# A minibinder against the sheet and terminal helix of ribosome-binding factor A

The surface that the binder covers on ribosome-binding factor A from Bacillota has two parts: a β-sheet edged by a polar loop, and a C-terminal helix that mixes hydrophobic side chains with lysines.

Target sequence: MKKVRTDRISEEIKRELAQIVPGRIKDPRVTGLVSITAVEVTNDLSYAKVYVTRYGNQTQEEKDSLLKGLEKASGFIRGELGKNIKIRHVPQLLFTLDTSLEYGAKIDSLINKVKEPKDESNNGHSEDN

The binder has 63 residues in three helices. Helix 3 lies across the target's sheet and loop and, together with helix 1, meets the terminal helix.

Starting sequence: DLEEIVRFLERVARIRDDREFRRRFEEEFRRLARKFGERFNDPIFFELYRYALELREEYREAQ

Here is the predicted structure of the unmutated complex.
């Protein structure tokens, strides 16, 4: 039930960002065919993670430049979101490249260490532990 | 390391005031980012923050 509300807000933000990011940002680092592939929002609406990709092959330097341009424009982008989405607080935007396979594995490792049952990870039958 | 991250998450998740929770999380995350370097970036911030919110909900239900 809480997921349905945040899913709806995430889809609204994604839809609006798809209009704002490719067409309204004047930063020269934000050029080309930029797409918003996913948006995730925290349950308290404080932060939104925005996955972006750009059509074509790019160097790592070009990818980093895109993220810096989006980061620089985040205040403008949030202002535009506030005009079109009727929410009391527009989340802070955290832009990332859509590299979820590599990144997801790293995050999953951290979270799994926190969530794992202790009897398996701390098997007390091992004296060398 | 991991134990330090776990303690941080558990501590901030017990903070009842929403504004103080967010402030303390951001402050402690920045401290960890200086210690662990650029690997503690915005995507990791998001995932840890989301997990801390889950812990807060669990602690509230346990009361």

All structures and binding outcomes described here are computational predictions, not measurements. Each variant is made from, and compared with, the working design, meaning the best design so far.

## The sheet and its adjoining loop

With R22A/R39W/F46L/Y49H, predicted binding is greatly reduced. In the starting design, binder Phe46 rests on a patch formed by target Glu40, Val41, Thr42, Tyr47, Ala48, Lys49 and Leu94, while binder Tyr49 hydrogen-bonds to target Asp44. Smaller side chains may cover this surface poorly, but the variant has no reliable modelled position in which to check this.

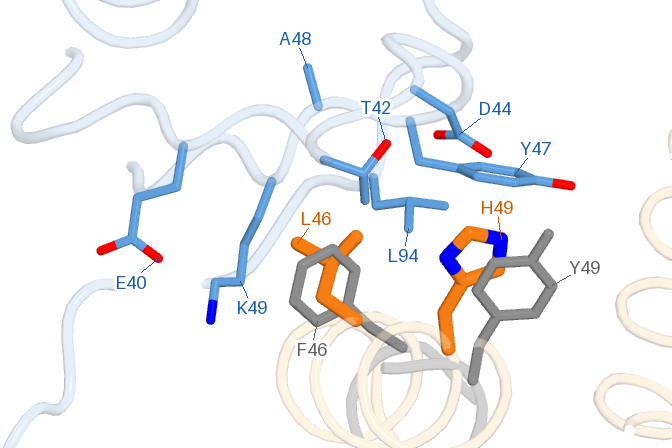
F46L/Y49H near target Thr42, Asp44, Tyr47 and Leu94, with old side chains in gray, new ones in orange and target residues in blue. Here and below, any dashes link polar atoms that lie close in one sampled model; some don't hold up in repeat predictions, and the text doesn't count them.

F45L/F46L/R50I/E57L is strongly disfavored by the calculation. Binder Phe45, which lies against target Tyr47 and Leu94, loses its ring along with Phe46. The mutations also remove the charges that pair binder Arg50 with target Glu40 and binder Glu57 with target Lys2. No convincing complex emerges, and these losses cannot be separated.

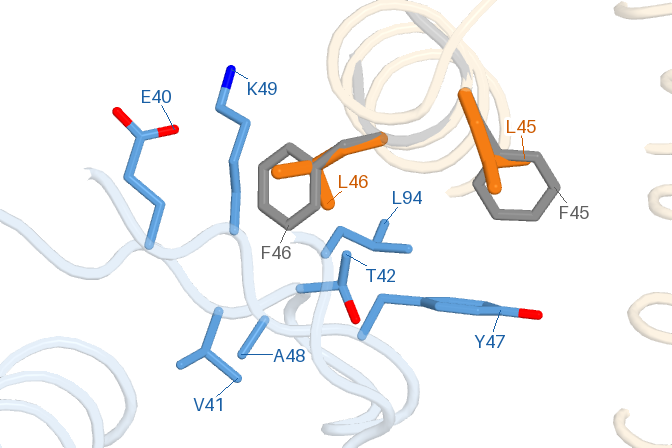
F45L/F46L superimposed on the working design's pose, near target Val41, Tyr47 and Leu94.

L2E/R50S/Y51F leaves predicted binding essentially unchanged and is not kept. Binder Ser50 gives up the salt bridge to target Glu40, while binder Glu2 gains one to target Lys113, so the changes may offset each other. Binder Phe51 still contacts target Ile111, Val114 and Lys115, suggesting that the tyrosine hydroxyl contributes little.

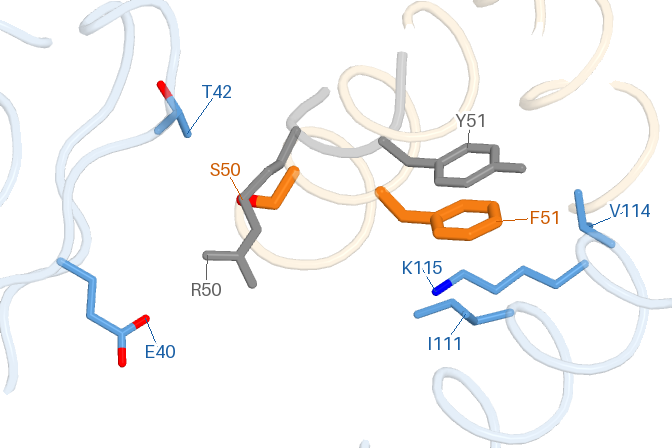
R50S/Y51F with target Glu40, Thr42, Ile111, Val114 and Lys115.

For E26D/F46Y/Y49T, predicted binding is sharply reduced. The binder gains a hydroxyl at position 46, loses the ring at 49 and has a shorter acid at 26, where glutamate hydrogen-bonds to target Tyr47. Each could disturb the fit around that target tyrosine, although the new geometry is uncertain.

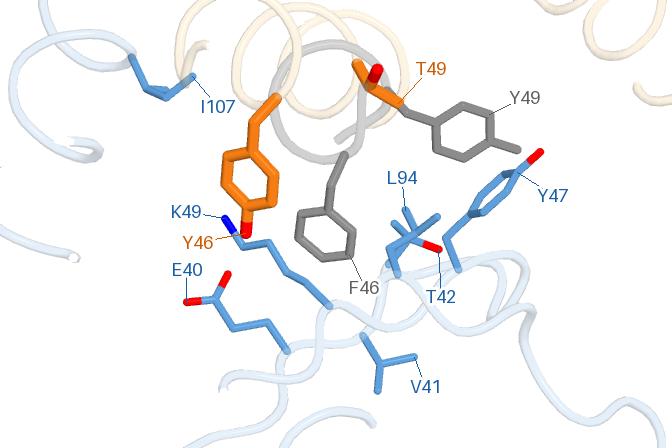
F46Y/Y49T overlaid on the working design's pose, beside target Glu40, Thr42, Tyr47 and Lys49.

The calculation rates R22Q/E26V/R39H/N41L about level with the working design, which stays in place. Binder Val26 cannot hydrogen-bond to target Tyr47, but Gln22, also in binder helix 2, bonds to target Asp44 and Ser46. Neither mutated loop residue holds a steady contact. The polar contacts along this edge appear exchangeable.

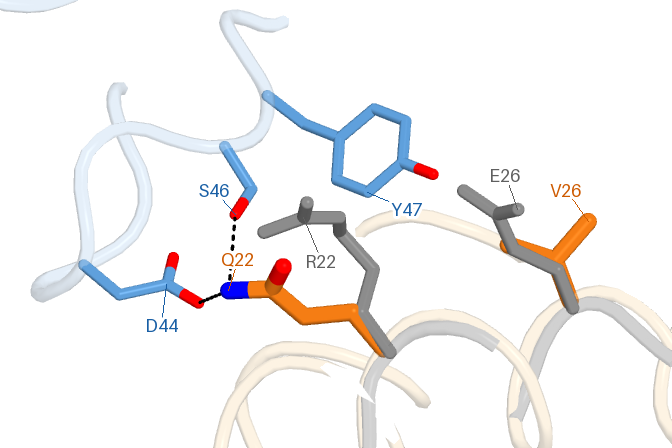
R22Q/E26V beside target Asp44, Ser46 and Tyr47.

R22A/F45L/E47A greatly reduces predicted binding. Binder Arg22 only grazes the target, so the likelier causes are the loss of the Phe45 ring and of the Glu47 side chain, which pairs with target Lys49 and touches target Ile107. The model finds no dependable placement for the variant.

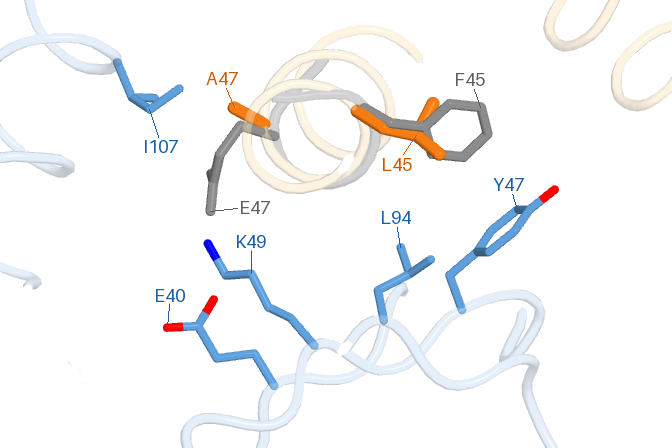
F45L/E47A laid onto the working design's pose, with target Tyr47, Lys49, Leu94 and Ile107.

The calculation heavily disfavors D42S/P43Q/F46M/E47P. The binder loses both the Phe46 ring and the salt bridge to target Lys49. Proline, which lacks a backbone amide hydrogen, may also distort binder helix 3, but the complex is too poorly defined to show this.

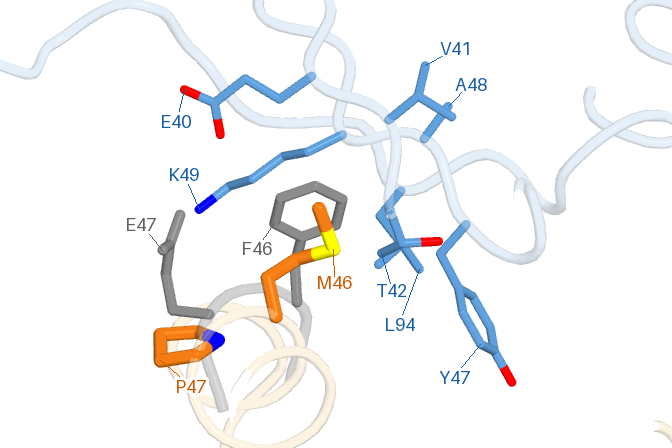
F46M/E47P against target Glu40, Tyr47, Lys49 and Leu94.

With L2V/R39E/Y49N, predicted binding falls steeply. Binder Leu2 and Arg39 have little contact to lose, whereas Tyr49 spreads over target Thr42, Asp44, Ser46 and Tyr47. Asparagine can form hydrogen bonds but cannot cover the same area, making it the probable cause, though no firm pose supports the inference.

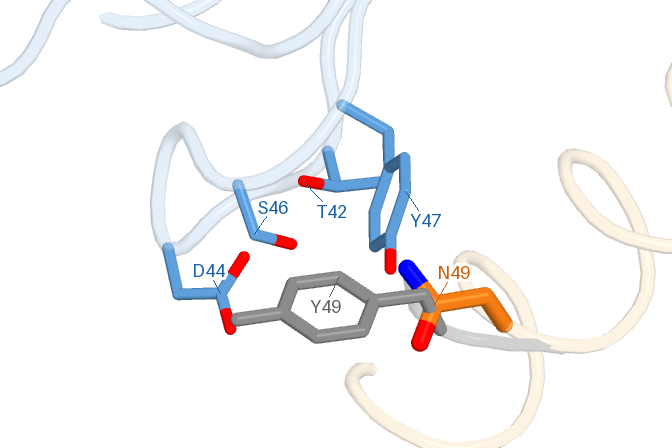
Y49N with target Thr42, Asp44, Ser46 and Tyr47.

L2Q/R39D/D42W/F46D is strongly disfavored by the calculation. Aspartate at binder position 46 would put a negative charge on a partly hydrophobic patch beside target Glu40, and tryptophan at 42 would add bulk near target Leu94. Either could explain why the binder is no longer placed with confidence.

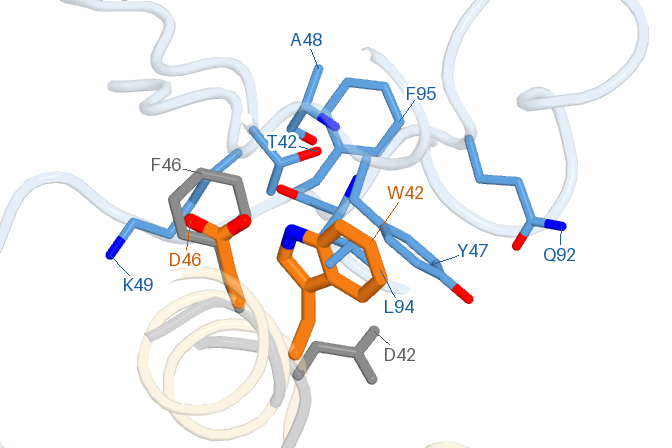
D42W/F46D superimposed on the working design's pose, near target Tyr47, Lys49, Leu94 and Phe95.

## The flanks of binder helix 3

Predicted binding is much reduced by V6Q/R39F/N41F/E47M. Binder Met47 cannot form the salt bridge to target Lys49, and binder Gln6 substitutes a polar group for a valine that contacts target Val114. Both are plausible costs, although the variant's own contacts remain unresolved.

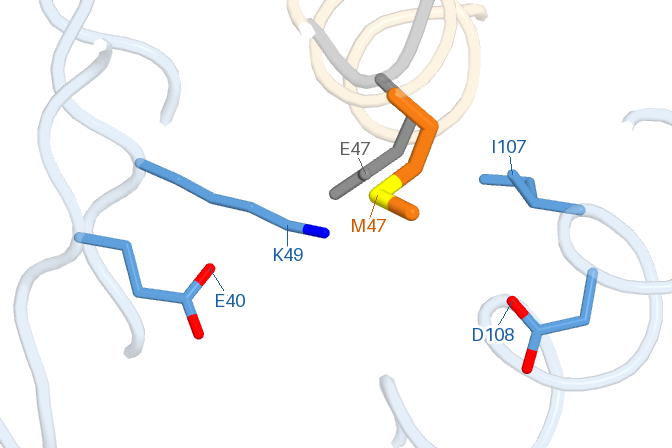
E47M among target Glu40, Lys49, Ile107 and Asp108.

E26D/I44V/L53F reduces predicted binding, though less severely. It shortens the binder side chains that reach target Tyr47 and Ile107 and introduces a bulky ring beside target Asp44. Without a trustworthy pose, lost reach cannot be distinguished from crowding.

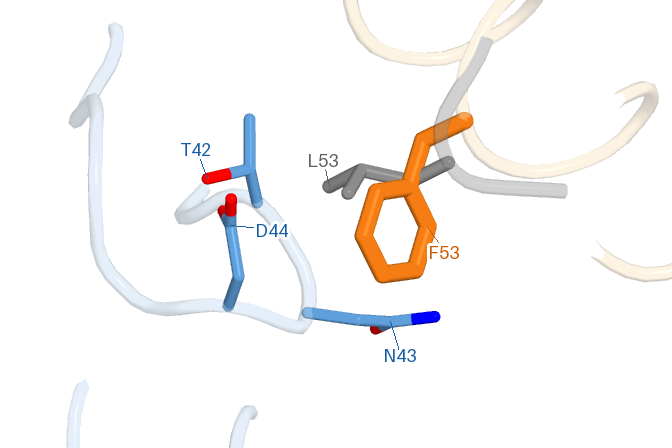
L53F beside target Thr42, Asn43 and Asp44.

With E10R/D42N/R50Q, predicted binding is greatly improved, and the variant becomes the working design. Binder Asp42 sits near the like-charged target Glu71; asparagine removes that likely repulsion, stays against target Leu94 and hydrogen-bonds to the backbone of target Phe95. Binder Gln50 trades the salt bridge to target Glu40 for packing on target Thr42 and hydrogen bonds to the side chain and backbone of target Asn43. Binder position 10, previously without steady contact, now reaches target Pro117 and the Glu116 backbone. All three mutations may contribute.

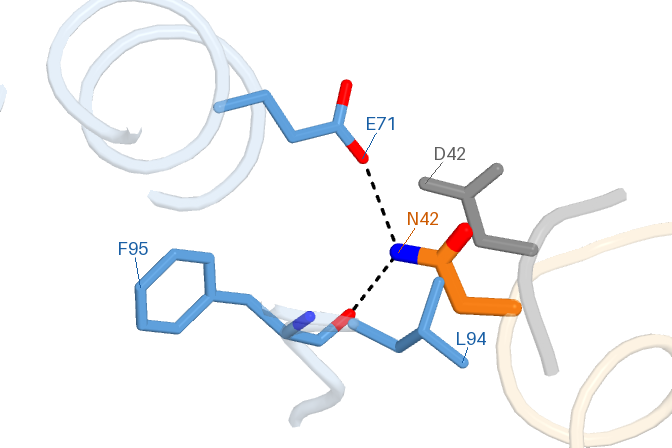
D42N with target Glu71, Leu94 and Phe95.

L2I/F45M/Y49A is heavily disfavored by the calculation. Binder Ala49 retains contact with target Tyr47 but releases target Thr42, Asp44 and Ser46. Binder Met45 keeps only target Leu94, and binder position 2 no longer meets target Lys113. The binder shifts, and its Val6 and Ile44 lose contacts with the terminal helix, suggesting that the rings help orient the whole molecule.

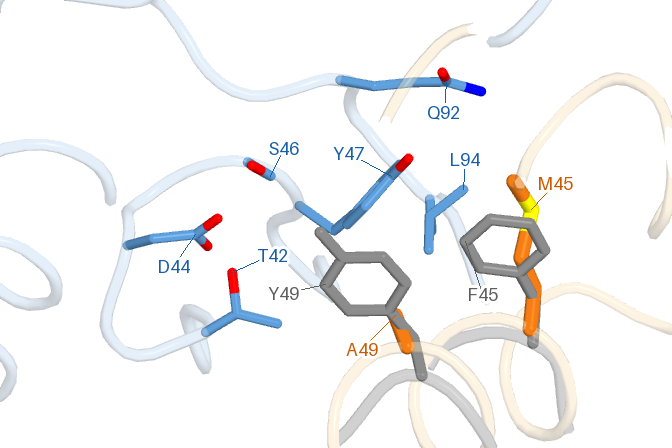
F45M/Y49A near target Asp44, Ser46, Tyr47 and Leu94.

For L2D/R22N/F45A/E47F, the calculation gives a large reduction in binding. Alanine removes the binder ring that covers target Tyr47 and Leu94, while phenylalanine replaces the acidic partner of target Lys49. No clear pose results, but the outcome matches earlier variants lacking either feature.

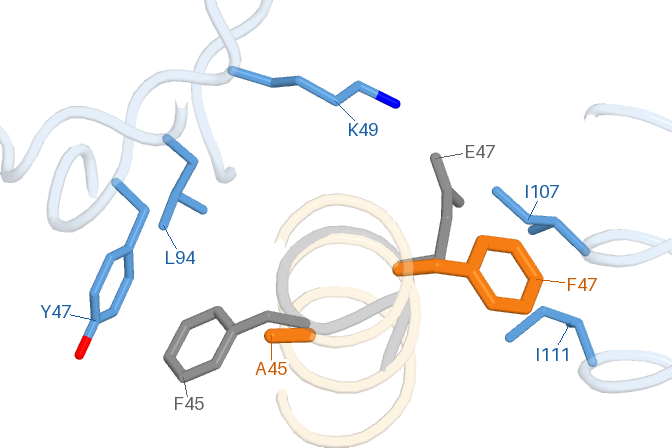
F45A/E47F overlaid on the working design's pose, with target Tyr47, Lys49, Leu94 and Ile107.

## The target's terminal helix

L2D/E27R/R39E/I44M improves predicted binding and is carried forward. Where binder Leu2 merely touches target Lys113, aspartate forms salt bridges to both that lysine and target Lys106. R39E removes a positive charge from the vicinity of the same Lys106. Binder Met44 moves its packing from target Ile107 and Leu110 to Tyr103 and Lys106, while binder Arg27 makes no lasting contact. Better charge complementarity is a likely explanation. L2D and R39E each occur in an earlier disfavored variant, where the accompanying mutations are probably responsible.

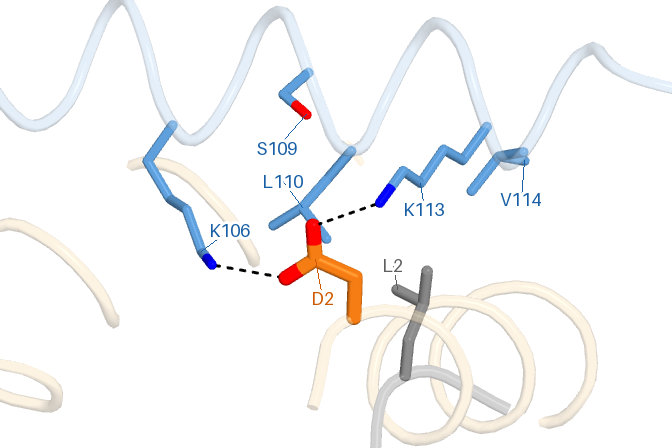
L2D facing target Lys106, Leu110 and Lys113.

The calculation favors E3D/F8M/E20R/E47D, which becomes the working design. Of these binder positions, only 47 steadily contacts the target. Aspartate keeps the salt bridge to target Lys49, remains near target Glu40 and Ile107, and adds a hydrogen bond to target Tyr103. That tyrosine also leaves binder Asn41 to bond with the backbone of binder Pro43. The shorter acid may suit this junction better, although the other mutations could act through the binder's fold.

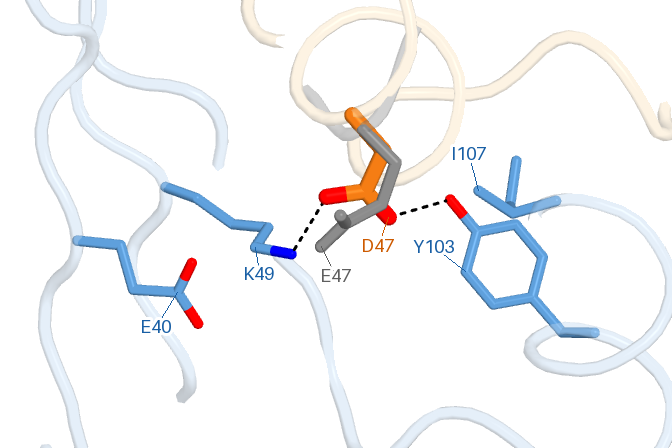
E47D among target Glu40, Lys49, Tyr103 and Ile107.

## Contacts spanning sheet and helix

With R10T/F46W/Q50S, predicted binding is greatly reduced. Binder Trp46 covers much of the original patch and bonds to the backbone of target Glu40, but loses target Tyr47 and Ala48. Binder Thr10 gives up backbone hydrogen bonds to target Lys113 and Val114, and binder Ser50 those to target Asn43. The shortened polar side chains may therefore matter as much as the enlarged ring.

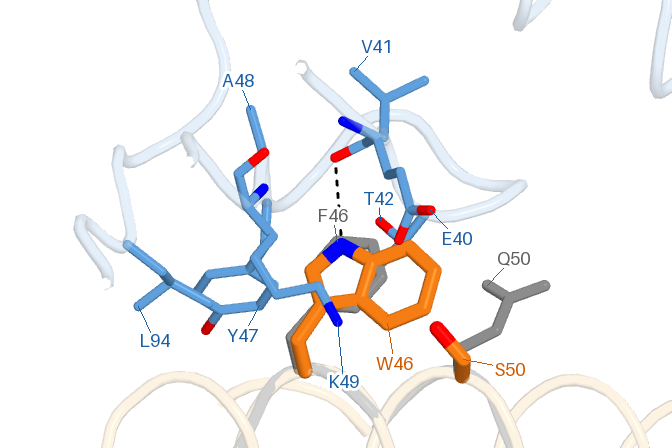
F46W/Q50S with target Glu40, Thr42, Tyr47 and Ala48.

E26Q/F45L/Y51K/L53V is strongly disfavored by the calculation. Binder Gln26 keeps the hydrogen bond to target Tyr47 but not the packing, and binder Leu45 still meets target Tyr47 and Leu94. Binder Lys51 loses target Val114, while binder Val53 only brushes the target loop that leucine covers. Thinner packing at several sites seems the likeliest cause.

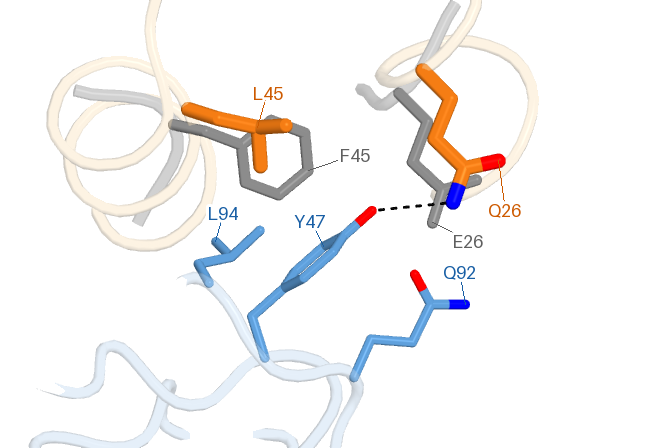
E26Q/F45L beside target Tyr47, Gln92 and Leu94.

## The interface as a whole

The best design combines E10R/D42N/R50Q, L2D/E27R/R39E/I44M and E3D/F8M/E20R/E47D, and its predicted binding is greatly improved over the start.

Final sequence: DDDEIVRMLRRVARIRDDRRFRRRFEREFRRLARKFGEEFNNPMFFDLYQYALELREEYREAQ

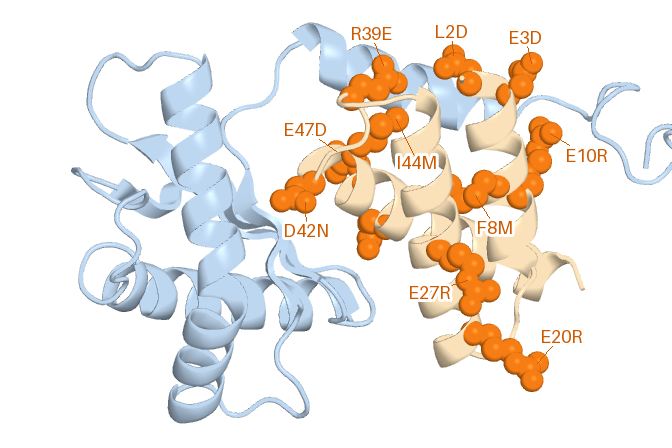
The final complex, with the target in pale blue, the binder in pale orange and side chains that differ from the start as orange spheres.

The predictions favor an aromatic core on binder helix 3, with Phe45 and Phe46 on the target's sheet and Tyr49 along its loop. Every variant altering these rings is disfavored, although none changes a ring alone. Beside them, the favored binder has an acid at 47, apparently best as aspartate, for target Lys49 and Tyr103. It has neutral amides at 42 and 50 to hydrogen-bond with target Phe95 and Asn43, and leucine at 53 against the loop.

Toward the terminal helix, the predictions favor acids at binder positions 2 and 39 facing the target's lysines, arginine at 10 to reach the backbone, and valine at 6 with an aromatic ring at 51 around target Val114. They argue against resizing the core rings, removing the charge at binder position 47, shortening the side chains at 10, 50 and 53, and placing like charges beside target Glu71 or Lys106.